# Mutations in a nanobody against an Idiomarinaceae carrier domain-containing protein

The target is a carrier domain-containing protein from Idiomarinaceae.

Target sequence: MTIREHQLEQMIRDVMDEVAAETGRETLNQIDSQTLLAESGLDSLGLAIVMARLETRLGFDPFARTSDAQFPRTFSELVALYRRQL

Starting nanobody: EVQLVESGGGVVQPGRSLRLSCAASGFTLSSYIMHWVRQAPGKGLEWIGNIKKSGKALYNPSLKSLVTISRDDSTNTLYLQMNSLRAEDTAIYYCAREGDEDEDRLLPGLYWGKGTLVTVSS

Backbone model:
């Protein structure tokens, strides 16, 4: 399963929108690389669901090879988490 | 039928430790990502962490040093170990299972337990 970097960012945005809608929230209209995830319209639970859903759709755990996993703080960090596995 | 039953809550003094249990039936815990979530009085839901199918856990950064999530596959039971409890840890604690694709269409993303109340009070 191969994803180009541009397609990865769009997939992540789409999943964020899906989870926001399912939990009665709305994402920000403009999420860019410097957007803090805490200010994206999702709470900590919503972001955890986003990452779990991405793991299922992409078929890999982005933390599998790290002993000191860090929860991403910005959109760019979230994208980088999955980009490192491509 | 999928069921999740939390237990182990109660009144506990500040500074103490407490282990919560989540007994699962109707599915195998190790086949799903499992979450612990809490809700303090008058507050929104706060994600504590999850445990992956592999058994590796990921934690909310604000709680990382205070909690440990584990799973006993022989008893199909999920655990939350909490240390150095403070009054701010008073909450209802829930375990939750990630849905399958079909189950996601029926529920907003997760199957929830009934919750267990933890009150940290001197």
């Amino acid at each position: 399963m191969t994803i180009r970097e541009h397609q990865l960012e769009q997939m992540i945005r789409d999943v964020m929108d899906e989870v926001a809608a399912e939990t009665g929230r709305e994402t920000l209209n403009q999420i860019d690389s410097q957007t803090l995830l805490a200010e994206s319209g999702l709470d900590s639970l919503g972001l955890a669901i986003v990452m779990a859903r991405l793991e299922t759709r992409l078929g890999f755990d982005p933390f599998a090879r790290t002993s000191d996993a860090q929860f991403p703080r910005t959109f760019s960090e979230l994208v980088a988490l999955y980009r490192r596995q491509l | 039928e999928v069921q999740l039953v939390e237990s182990g809550g109660g009144v506990v003094q500040p500074g103490r430790s407490l282990r919560l249990s989540c007994a699962a039936s109707g599915f195998t815990l190790s086949s799903y990502i499992m979450h612990w979530v809490r809700q303090a009085p008058g507050k929104g839901l706060e994600w504590i962490g999850n445990i992956k199918k592999s058994g590796k856990a990921l934690y909310n950064p604000s709680l990382k040093s205070l909690v440990t999530i584990s799973r006993d596959d022989s008893t199909n039971t999920l655990y939350l170990q909490m240390n150095s409890l403070r009054a701010e840890d008073t909450a209802i604690y829930y375990c939750a299972r990630e849905g399958d694709e079909d189950e996601d269409r029926l529920l907003p993303g997760l199957y929830w337990g009934k919750g267990t109340l933890v009150t940290v009070s001197s």

All structures and binding outcomes here are computed predictions, and none has been measured in an experiment.

## Ile33Thr and Lys52Gly

What happens with Ile33Thr in the binder's CDR1 and Lys52Gly in its CDR2, numbering sequentially along the chain?

Predicted affinity decreases, so the starting design remains the baseline. Ile33 rests against target Ala52 and Glu55, while Lys52 forms salt bridges with target Glu55 and Asp61. The candidate cannot be placed reliably, but losing the positive charge is a plausible cost.

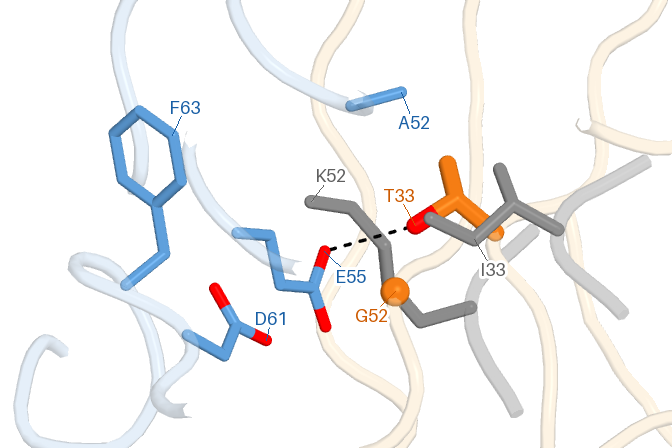
Ile33Thr and Lys52Gly, with old side chains in gray, new in orange, and target Ala52, Glu55, Asp61 and Phe63 in blue. Throughout, dashed lines are the polar contacts of just the one model drawn; the text counts only contacts that most of the models share.

## Lys56Ser and Leu58Ile

How do Lys56Ser and Leu58Ile fare together in CDR2?

The calculation disfavors them, and both are dropped. In the baseline, Lys56 hydrogen-bonds to the backbone of target Phe63 and Thr66, and Leu58 lies against target Phe63 and Ala69. With no dependable structure for the candidate, the cause is unclear.

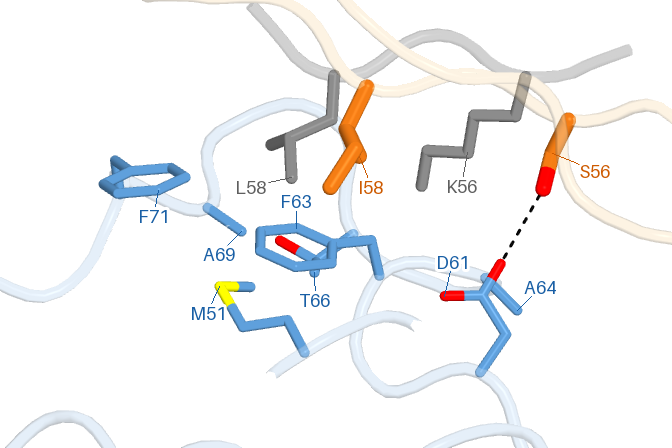
Lys56Ser and Leu58Ile with target residues including Phe63, Thr66 and Ala69.

## Lys56Thr and Pro108His

What about Lys56Thr paired with Pro108His in CDR3?

This pair is predicted to boost binding and becomes the baseline. Thr56 gives up the lysine's hydrogen bonds and only grazes target Asp61. Pro108 hardly reaches target Glu22, whereas His108 settles against target Thr23. That contact may outweigh the lost bonds, though neither mutation can be credited alone.

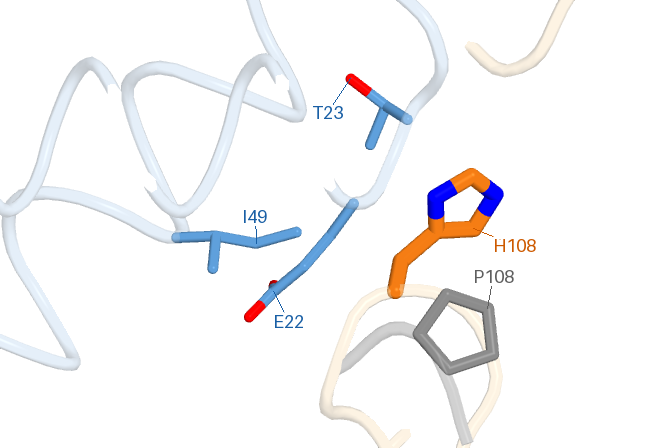
Pro108His with target Glu22, Thr23 and Ile49.

## Leu29Ile and Ala57Thr

What do Leu29Ile in CDR1 and Ala57Thr in CDR2 do?

Predicted affinity is about the same, and the baseline stands. Neither side chain at position 29 keeps contact with the target, and Thr57 adds only a faint touch on target Ala69.

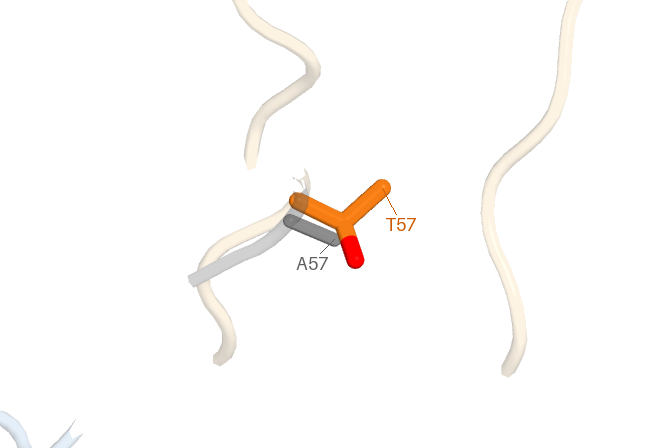
Ala57Thr, with no target residue near enough to draw.

## Ile33Ser and Arg105Pro

How does the model respond to Ile33Ser with Arg105Pro in CDR3?

It finds the candidate less likely to bind, so neither is kept. Ser33 trades isoleucine's packing on target Ala52 and Glu55 for a hydrogen bond to Glu55, perhaps a poor exchange. Position 105 has no lasting target contact either way, although proline could alter the loop.

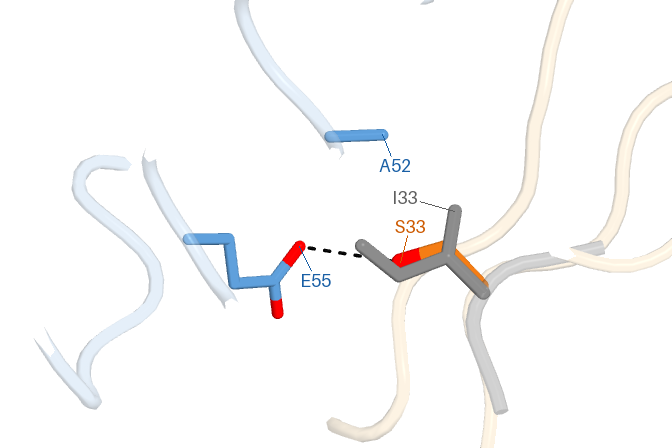
Ile33Ser with target Ala52 and Glu55.

## Leu58Ile

What does Leu58Ile do by itself?

It is expected to hurt, and leucine stays. Both isomers lean on target Phe63, so the contacts do not explain the result. Branching closer to the backbone may fit less comfortably.

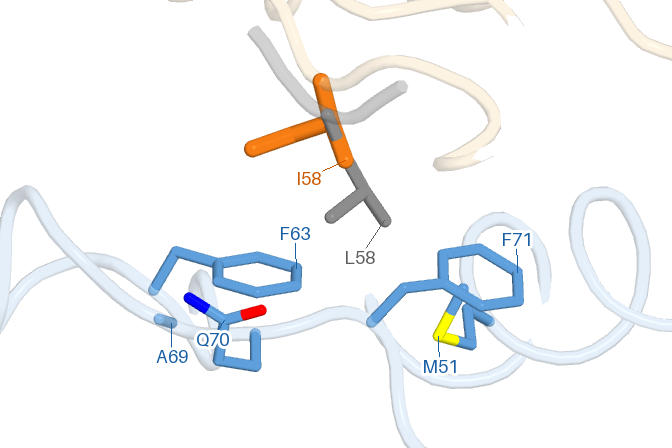
Leu58Ile with target Met51, Phe63, Ala69, Gln70 and Phe71.

## Ile33His

How does Ile33His compare with the baseline?

It is predicted to diminish binding and is set aside. His33 still meets target Ala52 and hydrogen-bonds to target Glu55, but binder Glu98 loses its own contact with Ala52. As with serine, a polar bond seems not to replace isoleucine's nonpolar fit against this helix.

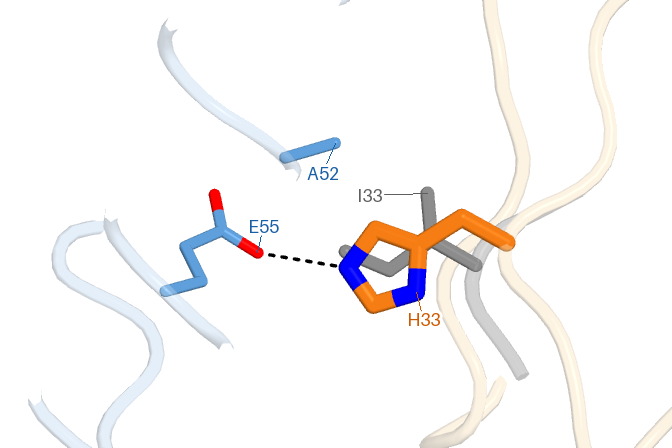
Ile33His with target Ala52 and Glu55.

## Leu58Arg

What follows from Leu58Arg?

Predicted affinity decreases sharply, and the baseline holds. The model finds no convincing arrangement for the complex. A long, charged side chain probably suits target Phe63 poorly compared with the leucine that packs there.

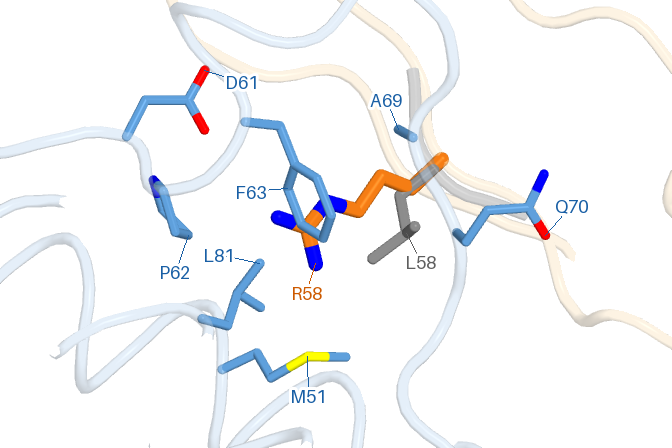
Leu58Arg laid onto the baseline's pose, with target residues including Met51, Asp61, Phe63 and Ala69.

## Thr56Glu and His108Asn

What is the effect of Thr56Glu with His108Asn?

The pair is strongly disfavored by the calculation and is discarded. Its contacts are uncertain. Glu56 might repel target Asp61, which Thr56 brushes, and Asn108 might lose histidine's packing on target Thr23, but the two effects cannot be separated.

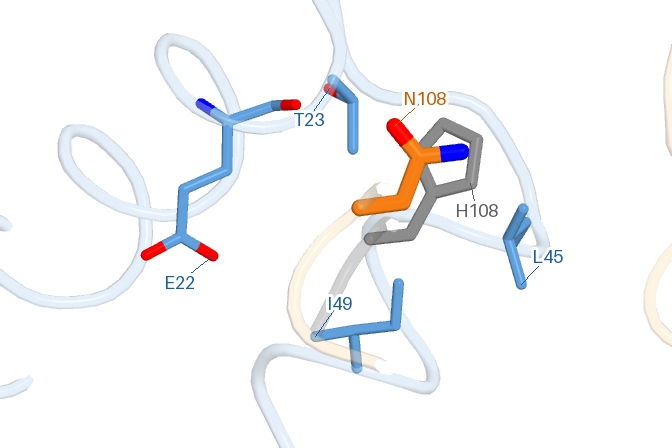
His108Asn with target Glu22, Thr23, Leu45 and Ile49.

## Glu98Arg

What happens when Glu98Arg reverses a charge in CDR3?

The candidate is far less likely to bind, by the model, so Glu98 stays. Glutamate fits against target Ala52, while the arginine variant has no trustworthy placement. Extra bulk or repulsion from neighboring target Arg53 could be responsible.

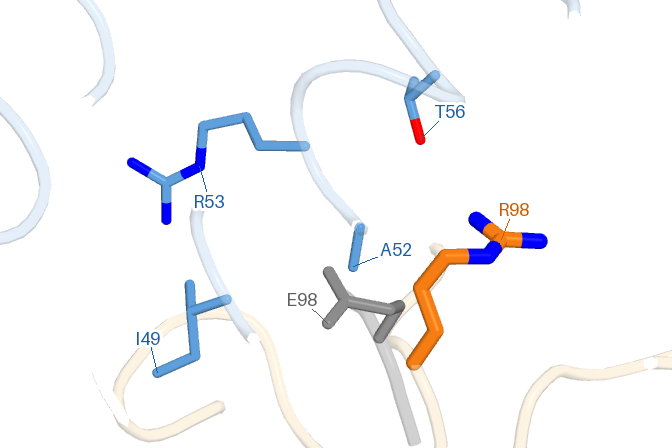
Glu98Arg with target Ile49, Ala52, Arg53 and Thr56.

## Lys52Arg and Tyr59Trp

How do Lys52Arg and Tyr59Trp fare in CDR2?

Predicted affinity increases, and both join the baseline. Lys52 by now bridges only to target Glu55, whereas Arg52 pairs with Glu55 and Asp61 and lies against Asp61 and Phe63. Its broad, flat charged group appears well suited to spanning two acids. Position 59 just skims target Phe71 before and after, so the contacts point to arginine without isolating it.

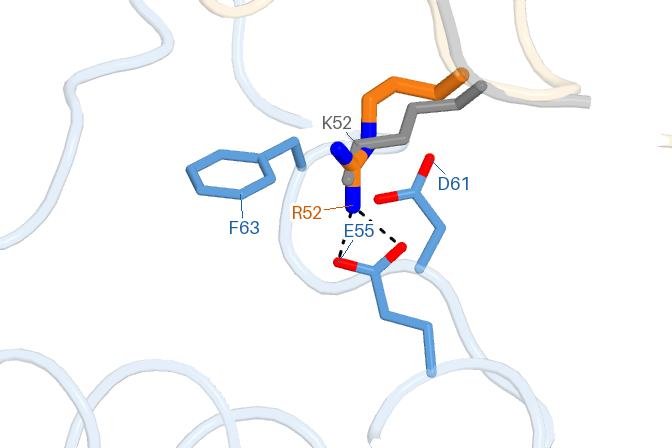
Lys52Arg with target Glu55, Asp61 and Phe63.

## Leu58Tyr and Leu110Ile

What about Leu58Tyr combined with Leu110Ile in CDR3?

They are predicted to diminish binding greatly, and neither is kept. Baseline Leu58 now nestles among target Met51, Phe63, Ala69, Gln70 and Phe71. Of these, Tyr58 retains only Phe63, while it packs against and hydrogen-bonds to target Asp61. Ile110 loosens leucine's contact with target Ile49.

The binder also shifts. Its Glu98 gains a salt bridge to target Arg53, but its Arg52 stops packing on Asp61 and Phe63, and its Asn60 loses a hydrogen bond to target Ser44. The new contacts apparently fail to repay these losses.

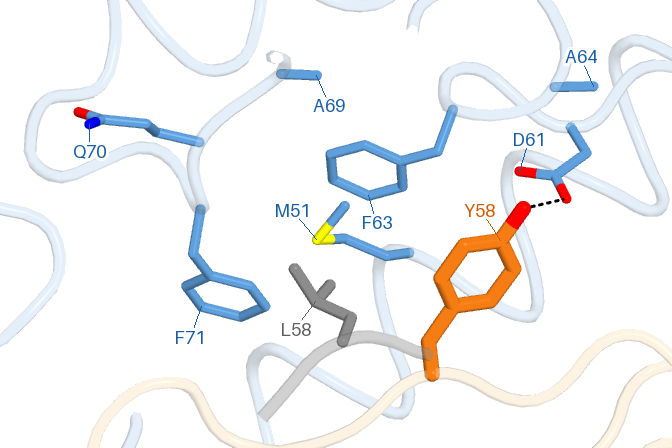
Leu58Tyr with target residues including Met51, Asp61, Phe63 and Phe71.

## Trp59Phe

What does Trp59Phe do?

It is favored by the calculation and is carried forward. Either ring only grazes target Phe71, so the contacts leave the gain unexplained.

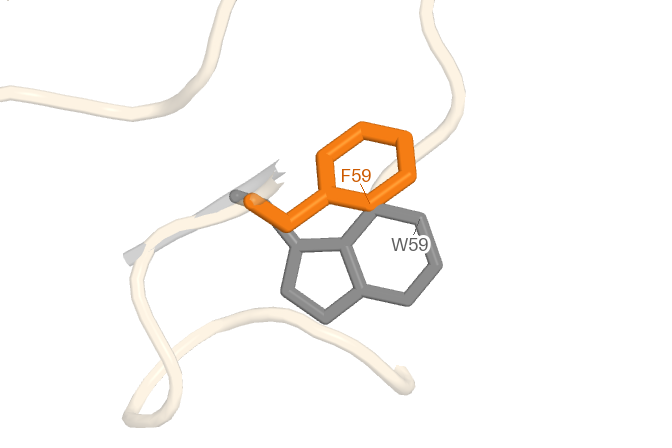
Trp59Phe, with no target residue near enough to draw.

## Glu98Leu and Asp100Gly

How does the model respond to Glu98Leu and Asp100Gly in CDR3?

They are expected to hurt, and the baseline is unchanged. Position 98 moves its contact from target Ala52 to Ile49, while position 100 has no steady partner in either form. Binder Val37, His108 and Leu110 lose their packing on target Leu45, Thr23 and Ile49, respectively, suggesting a disturbance that spreads beyond the mutated sites.

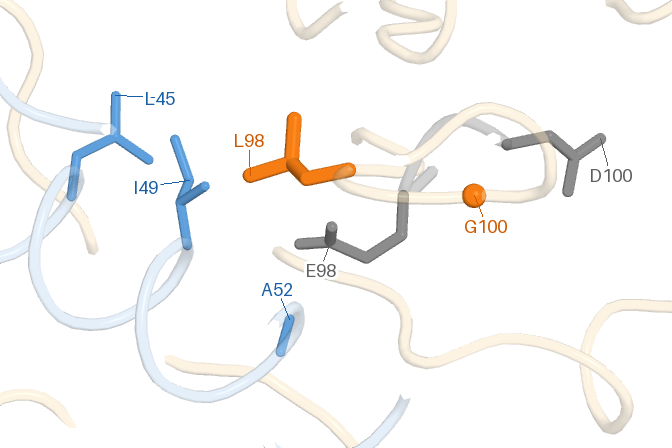
Glu98Leu and Asp100Gly with target Leu45, Ile49 and Ala52.

## Thr56Trp

What comes of Thr56Trp?

Predicted affinity decreases, so threonine stays. Thr56 now lightly touches target Phe63, Ala64, Thr66 and Ala69. Tryptophan presses on Ala64, but binder Leu58 loses contact with target Met51. The large ring may keep that leucine from seating fully.

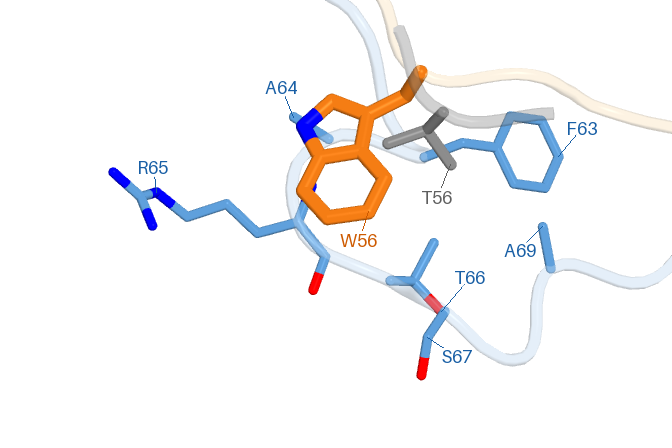
Thr56Trp with target residues including Phe63, Ala64, Thr66 and Ala69.

## Arg52Gly

What is the effect of Arg52Gly?

It is disfavored by the calculation, and arginine is retained. Glycine holds no target contact, giving up the salt bridges to target Glu55 and Asp61 and the packing on Asp61 and Phe63. This single mutation supports a real role for the side chain in the modelled interface.

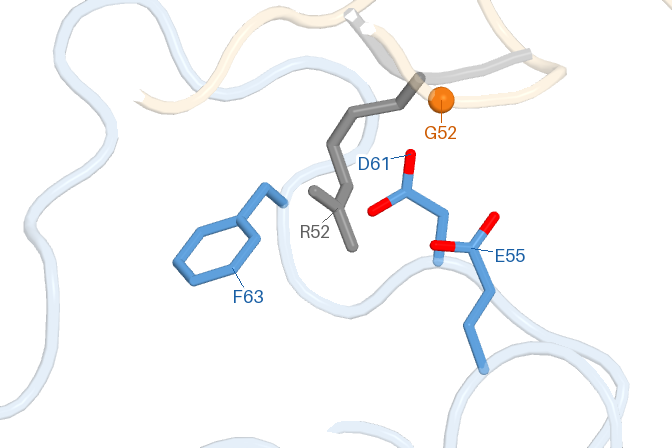
Arg52Gly with target Glu55, Asp61 and Phe63.

## Lys52Arg, Lys56Thr, Tyr59Phe and Pro108His

Which candidate ranks highest overall?

The one with these four mutations is far more likely to bind than the starting design, by the model, although confidence in its interface is moderate.

Final sequence: EVQLVESGGGVVQPGRSLRLSCAASGFTLSSYIMHWVRQAPGKGLEWIGNIRKSGTALFNPSLKSLVTISRDDSTNTLYLQMNSLRAEDTAIYYCAREGDEDEDRLLHGLYWGKGTLVTVSS

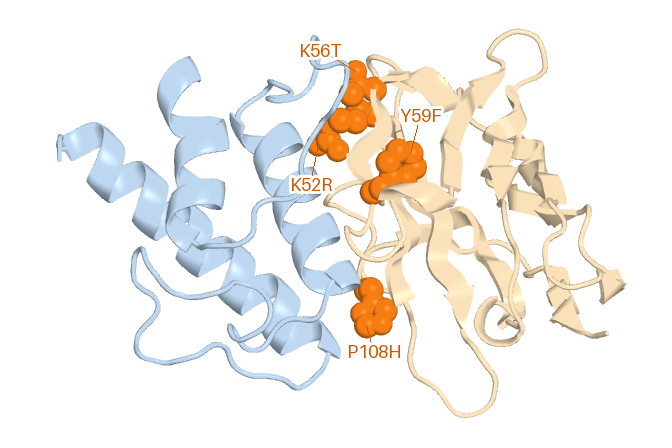
The final complex, with the target in pale blue, the binder in pale orange and side chains that differ from the start as orange spheres.

What does this target want from a binder?

The predictions favor nonpolar packing supported by well-placed charges. In the binder's framework, which no candidate varies, Val37, Leu45, Trp47 and Trp112 gather around the target's own Leu45, Trp47 and Pro61 meet target Phe71, and Lys64 pairs with target Asp68.

In CDR1 and CDR2, they favor nonpolar isoleucine at 33 against target Ala52, arginine at 52 between target Glu55 and Asp61, and leucine at 58 among target Met51, Phe63 and Phe71. A compact threonine at 56 and phenylalanine at 59 accompany these. In CDR3, the preferred design sets Glu98, Glu101, His108 and Leu110 against target Ala52, Arg57, Thr23 and Ile49, respectively.

The predictions argue against polar replacements at 33, glycine at 52, tryptophan and possibly glutamate at 56, a change of shape or charge at 58, and arginine at 98. An added hydrogen bond or salt bridge is not expected to help here when it displaces existing packing.